Our target was SMALL AUXIN UP-REGULATED RNA 51, a protein from Brassiceae: MGVERGSGKGLKQMLKRCSSLGKKSNVHVNNSNGVPKGHFVVYVGLSRSRHVIPISFLTHPIFQMLLRQSEEEFGFYQDNGITIPCDEDFFLSLIFSINKP

Our starting binder was this nanobody: EVQLLESGGGLVQPGGSLRLSCAASGFTFRTIVESWVRQAPGKGPEWVSGILVEDGSTYYADSVKGRFTISRDNSKNTLYLQMNSLRAEDTAVYYCAKYVLDPNGTLLGYRGQGTLVTVSS

Here is the predicted structure of the unmutated complex.
């Protein structure tokens, strides 16, 4: 799966790993708590683990590719929030990479 | 009700230009990102460009940098994509997409029906 931004082969392999894990789940974590200003919530993996993400991530090509994978797997209209179809540990490593140069 | 309406697509020759528009209405939640996403026949969706509402900064996929320009007209609540130097590989249905935060901080996405751009000689 090709995404226009990013470094190349390694990133594409990471995204393939996300895509292969993203099958539907009915598990819904009830996380109605408030979110700090400048942040938003997405859900990750089969368990739909709740993650609070800085809004600035929406400008990063890695995160945009995750959103495209979510759209491919679950459709664009996700009425219970956006689910990222990847394993939580892999998601966290991607997020850590975005936060640290 | 939330409505996004894309327009401006059509048939154009390689090297030509088109300007896409996306009129938005009915949003009650805070919009944080507006973007264009395209889907070519037989391919998955591809992010093209985005604008961060907070500061107006713009971002582009490498495949369109230098040829496409995203912009907004806040008074008309309309998003634009100026597409220049069009190529056959730009042929796709183009969707505008908006991401908003609900009261709980959950990111929600909306997109319109799309507008077809065909680049062919």
């Amino acid at each position: 799966m090709g995404v226009e931004r990013g470094s190349g082969k390694g990133l594409k392999q990471m995204l393939k790993r996300c895509s292969s894990l993203g099958k539907k789940s009915n598990v819904h974590v009830n996380n109605s708590n408030g979110v700090p200003k400048g942040h938003f919530v997405v859900y990750v993996g089969l368990s739909r683990s709740r993650h609070v993400i800085p809004i600035s991530f929406l400008t990063h090509p890695i995160f945009q590719m995750l959103l495209r994978q979510s759209e491919e797997e679950f459709g664009f209209y996700q009425d219970n929030g956006i689910t990222i179809p990847c394993d939580e540990d892999f998601f966290l490593s991607l997020i850590f990479s975005i936060n640290k140069p | 009700e939330v409505q996004l309406l894309e327009s401006g697509g059509g048939l154009v020759q390689p090297g030509g230009s088109l300007r896409l528009s996306c009129a938005a209405s009915g949003f009650t939640f805070r919009t944080i990102v507006e973007s264009w996403v395209r889907q070519a026949p037989g391919k998955g969706p591809e992010w093209v460009s985005g604008i961060l509402v907070e500061d107006g900064s713009t971002y582009y996929a490498d495949s369109v940098k230098g040829r496409f320009t995203i912009s907004r007209d806040n008074s008309k609540n309309t998003l634009y994509l100026q597409m220049n130097s069009l190529r056959a590989e730009d042929t796709a249905v183009y969707y505008c997409a908006k991401y908003v935060l609900d009261p709980n901080g959950t990111l929600l996405g909306y997109r319109g029906q799309g507008t077809l751009v065909t680049v062919s000689s």

The site combined a target strand around F40 and V41, helices carrying L58, T59 and R68, and a loop around F76. The nanobody met it with all three CDR loops and some framework. Numbering ran sequentially along each chain, without an antibody scheme. Every structure and outcome here was computed, and none was measured at the bench.

## Mutant 1: Y59->T/L107->N

Binder Y59, in CDR2, rested on target T59. L107, in CDR3, touched target F40, L58 and I82 and paired its backbone with V41. When both mutations were introduced, the predicted complex was weaker, so the start remained the current lead. No reliable pose emerged, perhaps because polar asparagine suited that hydrophobic patch poorly.

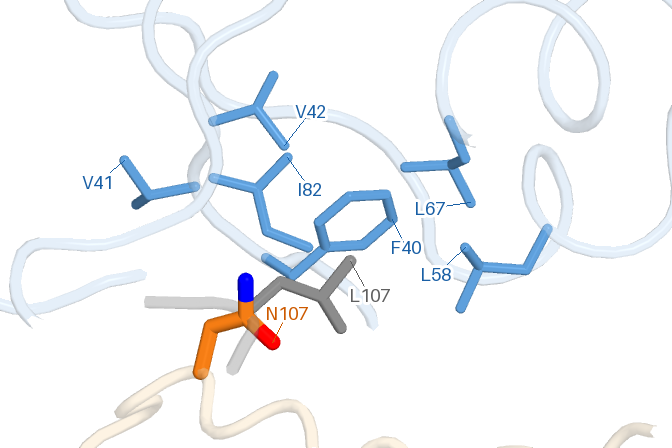
L107->N on the earlier pose near target F40, L58 and I82, with the old side chain gray, the new orange and the target blue. Only one of the repeated predictions is pictured each time, with dashes for its possible hydrogen bonds; some don't hold up in repeat predictions, and the text doesn't count them.

## Mutant 2: Y59->T/N104->I

Binder Y59 lay against target T59, and N104, in CDR3, against S32. This pair seemed inconsequential for predicted binding and was dropped. The new threonine kept the contact and hydrogen-bonded to target T59's backbone, while isoleucine grazed N33 and V35. That tolerance pointed to L107->N as the earlier problem.

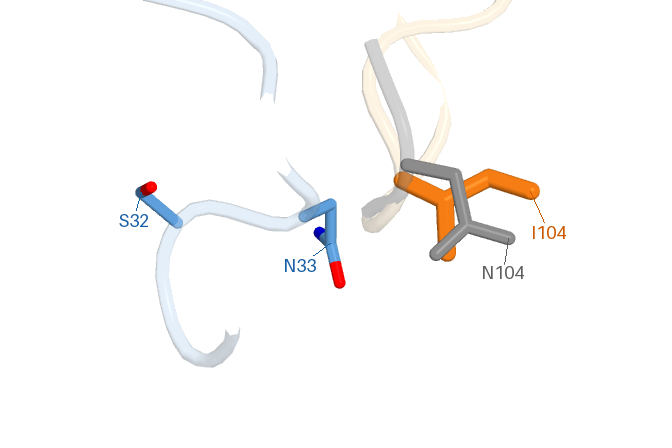
N104->I beside target S32 and N33.

## Mutant 3: Y99->P/G105->N

In CDR3, Y99 hydrogen-bonded to target R68 and touched F76 and I82, while G105 paired backbones with V41. Predicted affinity fell below the current lead's. The pose was uncertain, but proline may have distorted the loop as well as removing the ring's contacts.

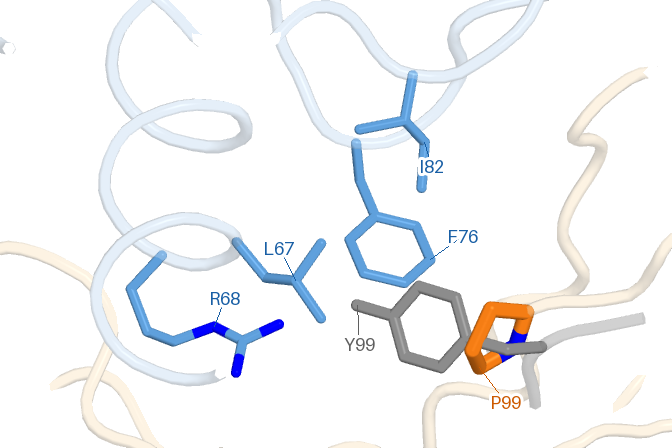
Y99->P on the earlier pose near target R68, F76 and I82.

## Mutant 4: N104->V/G105->N

Binder N104 touched target S32, and G105 bonded to V41's backbone. The sequence containing both mutations was predicted to bind more tightly and became the current lead. N105 kept the backbone bond and added packing on target V35, while V104 brushed N33, V35 and V41. The extra packing may have outweighed a lost salt bridge between binder R111 and target E71, though we could credit neither mutation alone.

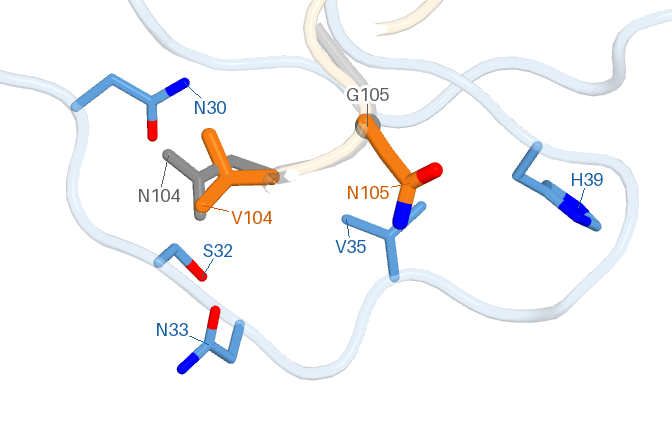
N104->V/G105->N near target S32, N33 and V35.

## Mutant 5: N105->V/Y110->R

Binder N105 now contacted target V35 and V41, and Y110, further along CDR3, leaned on Y77. With these mutations, the modelled complex was much weaker. It had no dependable pose. Branched valine might have strained the backbone pairing, or arginine might have replaced the aromatic ring poorly.

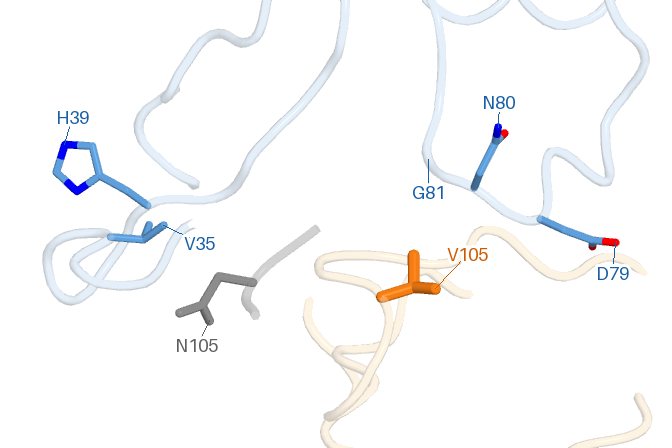
N105->V on the earlier pose near target V35 and H39.

## Mutant 6: N105->G/T106->N

Binder N105 sat against target V35 and bonded to V41, while T106 only skimmed V41, Y43 and G81. The pair appeared favorable to predicted binding, and we carried both mutations forward. The restored glycine gave up V35 but kept the backbone bond. N106 hydrogen-bonded to target Y43 and nestled against it and G81, suggesting that its amide reached further than threonine could.

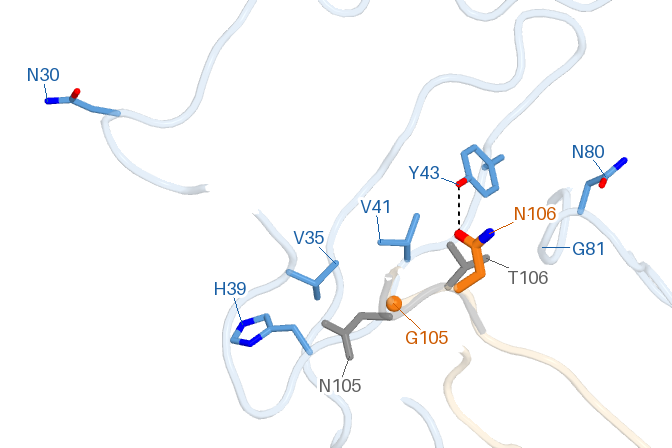
N105->G/T106->N near target V35, V41, Y43 and G81.

## Mutant 7: Y99->F/L108->R

Binder Y99 touched target L67 and hydrogen-bonded to R68, while L108, in CDR3, grazed Q78, D79 and G81. Computed affinity was far lower than the current lead's. Without a trustworthy pose, we could not separate the loss of tyrosine's hydroxyl from the arrival of a long, charged side chain.

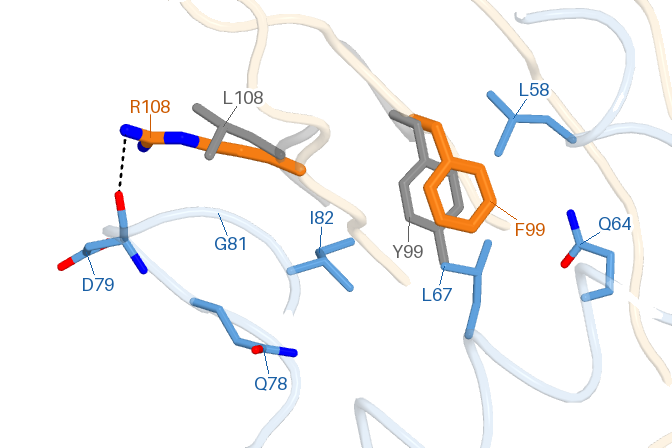
Y99->F/L108->R near target L67, Q78 and D79.

## Mutant 8: Y59->L/L101->I

Binder Y59 contacted target T59, and L101, in CDR3, contacted F40. This sequence was predicted to bind more loosely. Yet both contacts survived, with L59 also reaching target H60 and P61, and I101 reaching I55. Binder Y99 traded target L67 for F76, but the contacts did not clearly explain the decline.

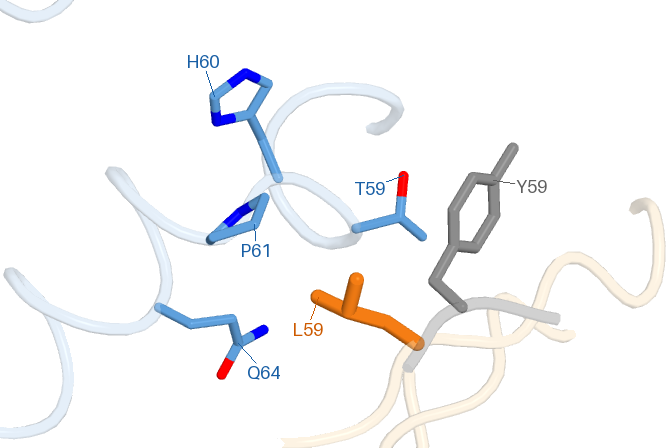
Y59->L beside target T59, H60 and P61.

## Mutant 9: N106->I/Y110->M

Binder N106 held its hydrogen bond to target Y43, while Y110 lightly touched F76 and Y77. Once both were replaced, the predicted complex was far weaker. No clear pose remained. Isoleucine's side chain could not hydrogen-bond to Y43, a plausible cost, although methionine may have contributed.

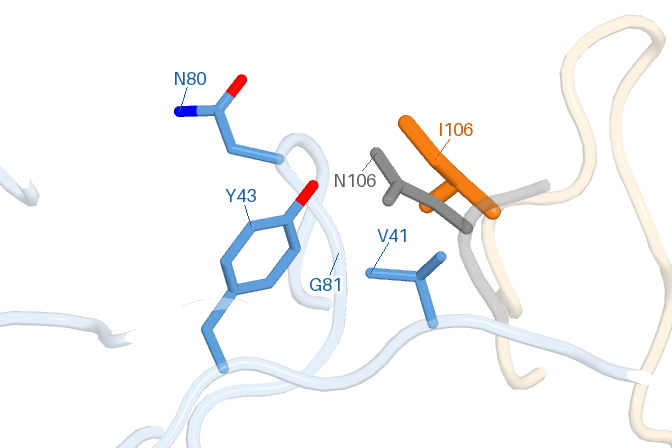
N106->I on the earlier pose near target Y43 and G81.

## Mutant 10: V33->A/G109->R

V33, in CDR1, rested on target L58, and G109, in CDR3, scarcely reached F76 and Y77. These mutations seemed to favor binding in the prediction, and this mutant became the current lead.

A33 still touched L58. R109 lay against target L67, F76 and I82 and hydrogen-bonded to the backbones of L67 and F76. Elsewhere, binder I32 gained target F40, Y99 gained L58, and L108 gained D79. Arginine probably filled vacant hydrophobic space with its stem while its tip bonded to backbone carbonyls, though the smaller alanine may also have helped the surfaces settle.

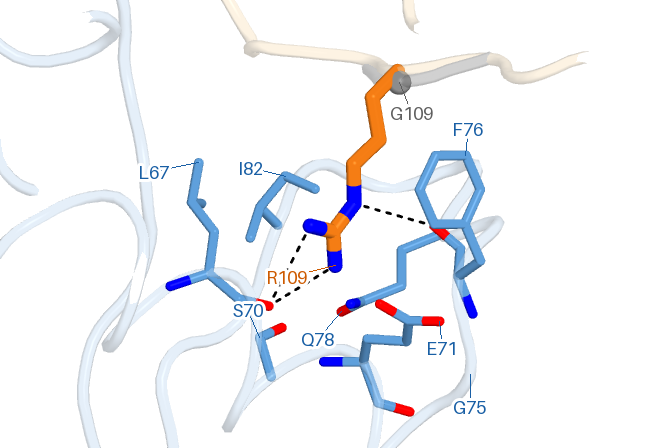
G109->R near target L67, F76 and I82, with the old binder laid onto the new pose.

## Mutant 11: Y99->T/Y110->R

Binder Y99 now spanned target L58 and L67, and Y110 touched Y77. Expected affinity dropped far below the current lead's. R110 retained Y77, but T99 reached only L58. Binder R109 gained a salt bridge to target E71 while losing its bond to L67's backbone, and L107 lost L58. Threonine was possibly too small to support the surrounding packing.

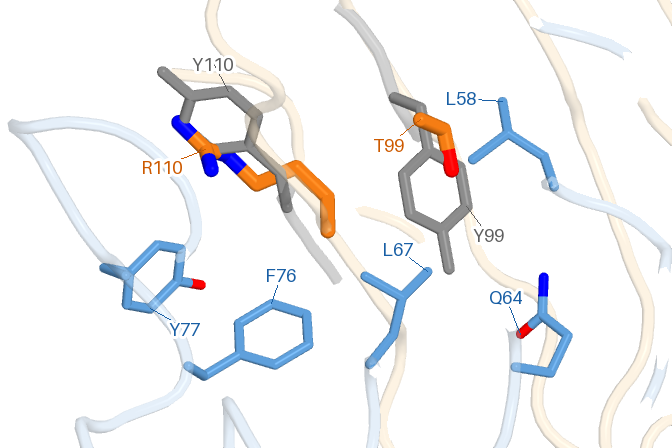
Y99->T/Y110->R near target L58, L67 and Y77.

## Mutant 12: Y59->W/Y99->P

Binder Y59 met target T59, and Y99 met L58 and L67. The sequence carrying this pair was modelled as binding far more loosely. Its placement was unresolved. Proline at 99 had now appeared in two setbacks, making it a suspect, although tryptophan's bulk could also have mattered.

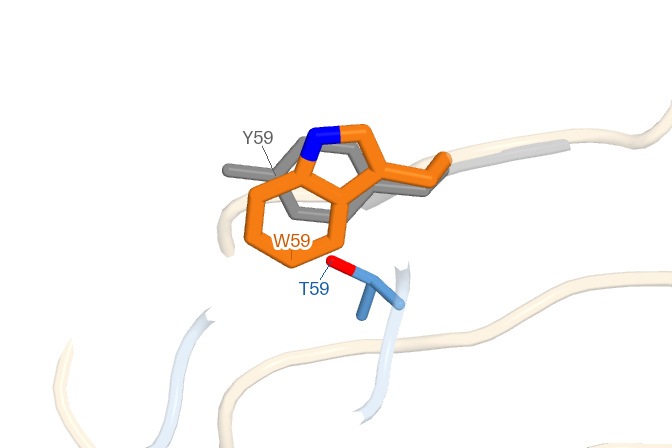
Y59->W on the earlier pose beside target T59.

## Mutant 13: Y99->W/R109->N

Binder Y99 covered target L58 and L67, while R109 engaged L67, F76 and I82. When these mutations went in, the computed complex was weaker. W99 kept both leucine contacts, but N109 touched only F76 and made neither backbone bond. The shorter reach at 109 seemed the likelier cause.

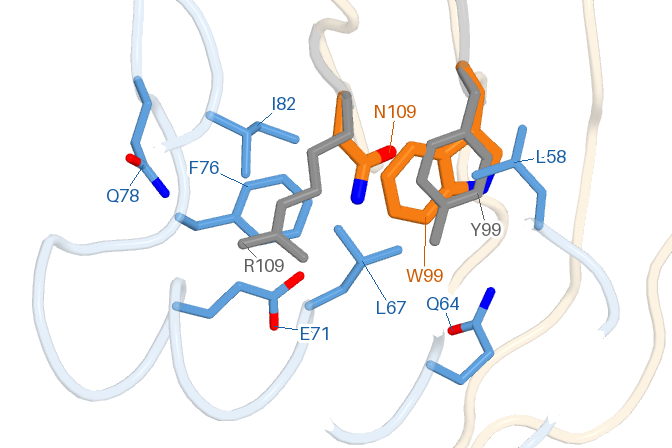
Y99->W/R109->N near target L58, L67 and F76.

## Mutant 14: L52->W/R109->Y

L52, in CDR2, lay on target S56 and T59, and R109 bonded to the backbones of L67 and F76. The pair appeared strongly unfavorable to predicted binding. The nanobody shifted, placing W52 on target G38 and I55 and pulling CDR1 off L58. Y109 touched L67 and I82 without arginine's hydrogen bonds. Either bulky ring may have been hard to accommodate.

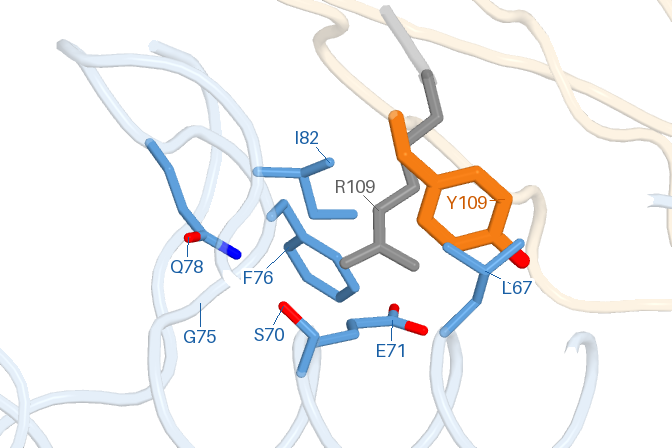
R109->Y near target L67, F76 and I82.

## Mutant 15: Y59->W/Y99->Q

Again, binder Y59 touched target T59, and Y99 touched L58 and L67. This mutant's predicted affinity was much lower than the current lead's. No convincing pose formed. Glutamine's polar amide plausibly suited the leucines poorly, but tryptophan at 59 also remained suspect.

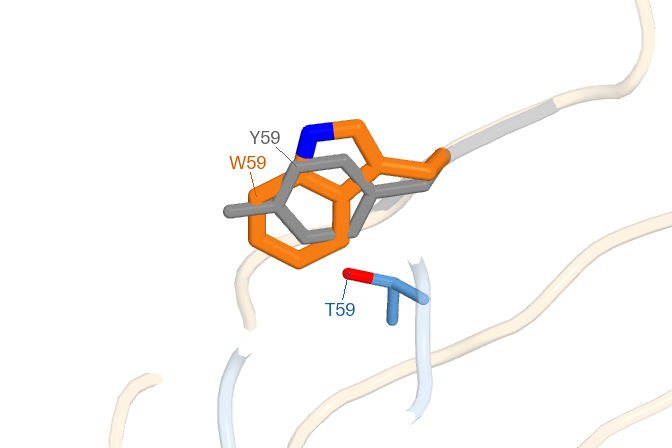
Y59->W overlaid on the earlier pose near target T59.

## Mutant 16: L107->I/R109->K

Binder L107 sat among target F40, V42, L58 and I82, and R109 among L67, F76 and I82. The sequence with both mutations was expected to bind much more loosely. It could not be placed reliably, despite the similar chemistry. Shape may have mattered, since isoleucine branched nearer the backbone and lysine lacked arginine's broad hydrogen-bonding tip.

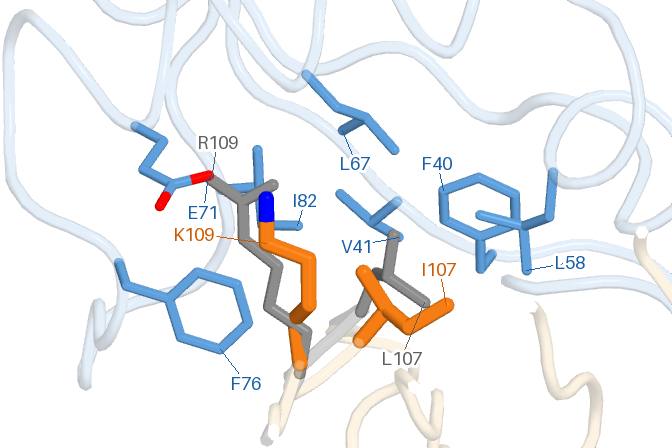
L107->I/R109->K near target F40, L58, L67 and F76.

## Mutant 17: Y59->F/Y99->N

Binder Y59 leaned on target T59, and Y99 on L58 and L67. With both replaced, the predicted complex was far weaker. The nanobody moved, with F59 meeting target F96, S97 and K100, and N99 meeting F90. Losing the ring at 99 may have unseated it from the original site.

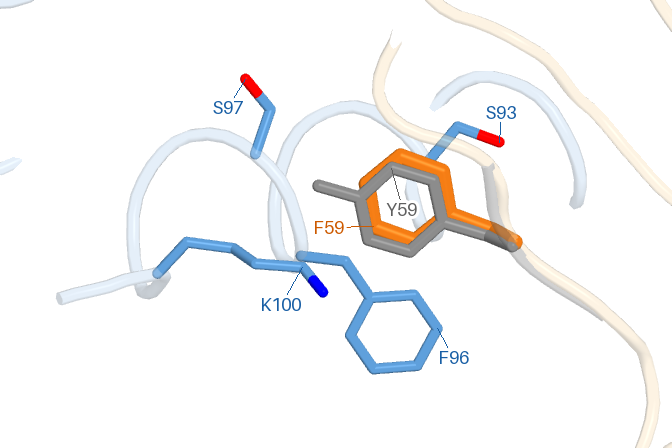
Y59->F near target F96, S97 and K100, with the old binder laid onto the new pose.

## What the predictions favored

The best design was mutant 10, carrying V33->A/N104->V/T106->N/G109->R relative to the start: EVQLLESGGGLVQPGGSLRLSCAASGFTFRTIAESWVRQAPGKGPEWVSGILVEDGSTYYADSVKGRFTISRDNSKNTLYLQMNSLRAEDTAVYYCAKYVLDPVGNLLRYRGQGTLVTVSS

Its predicted binding was far better than the start's, with moderate confidence in the modelled interface.

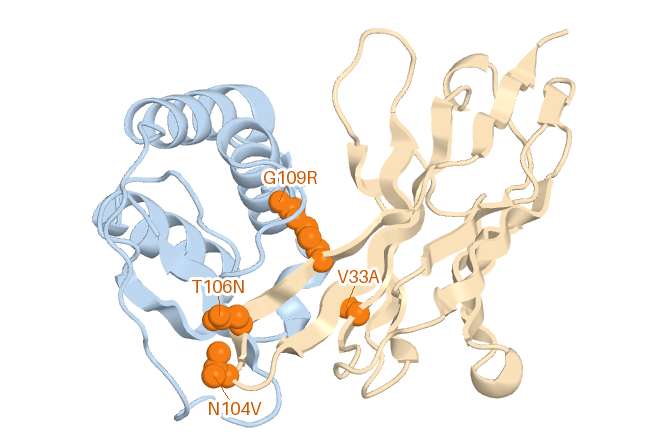
The final complex, with the target pale blue, the binder pale orange and side chains differing from the start as orange spheres.

So what did this target want? The predictions favored a CDR3 that paired its backbone with target V41 through positions 105 and 107, with leucine at 107 filling the patch around F40, L58 and I82. They favored asparagine at 106 for target Y43, tyrosine at 99 across L58 and L67, and arginine at 109 for both packing and backbone bonds at L67 and F76. Around these, modest hydrophobic side chains at binder 32, 33 and 52 covered the target helix from I55 to T59.

Because mutations came in pairs, the warnings were tentative. The predictions argued against proline or small or polar nonaromatic residues at binder 99, tryptophan at 52 or 59, and replacing N106, L107 or R109, even with a close chemical relative at the latter two.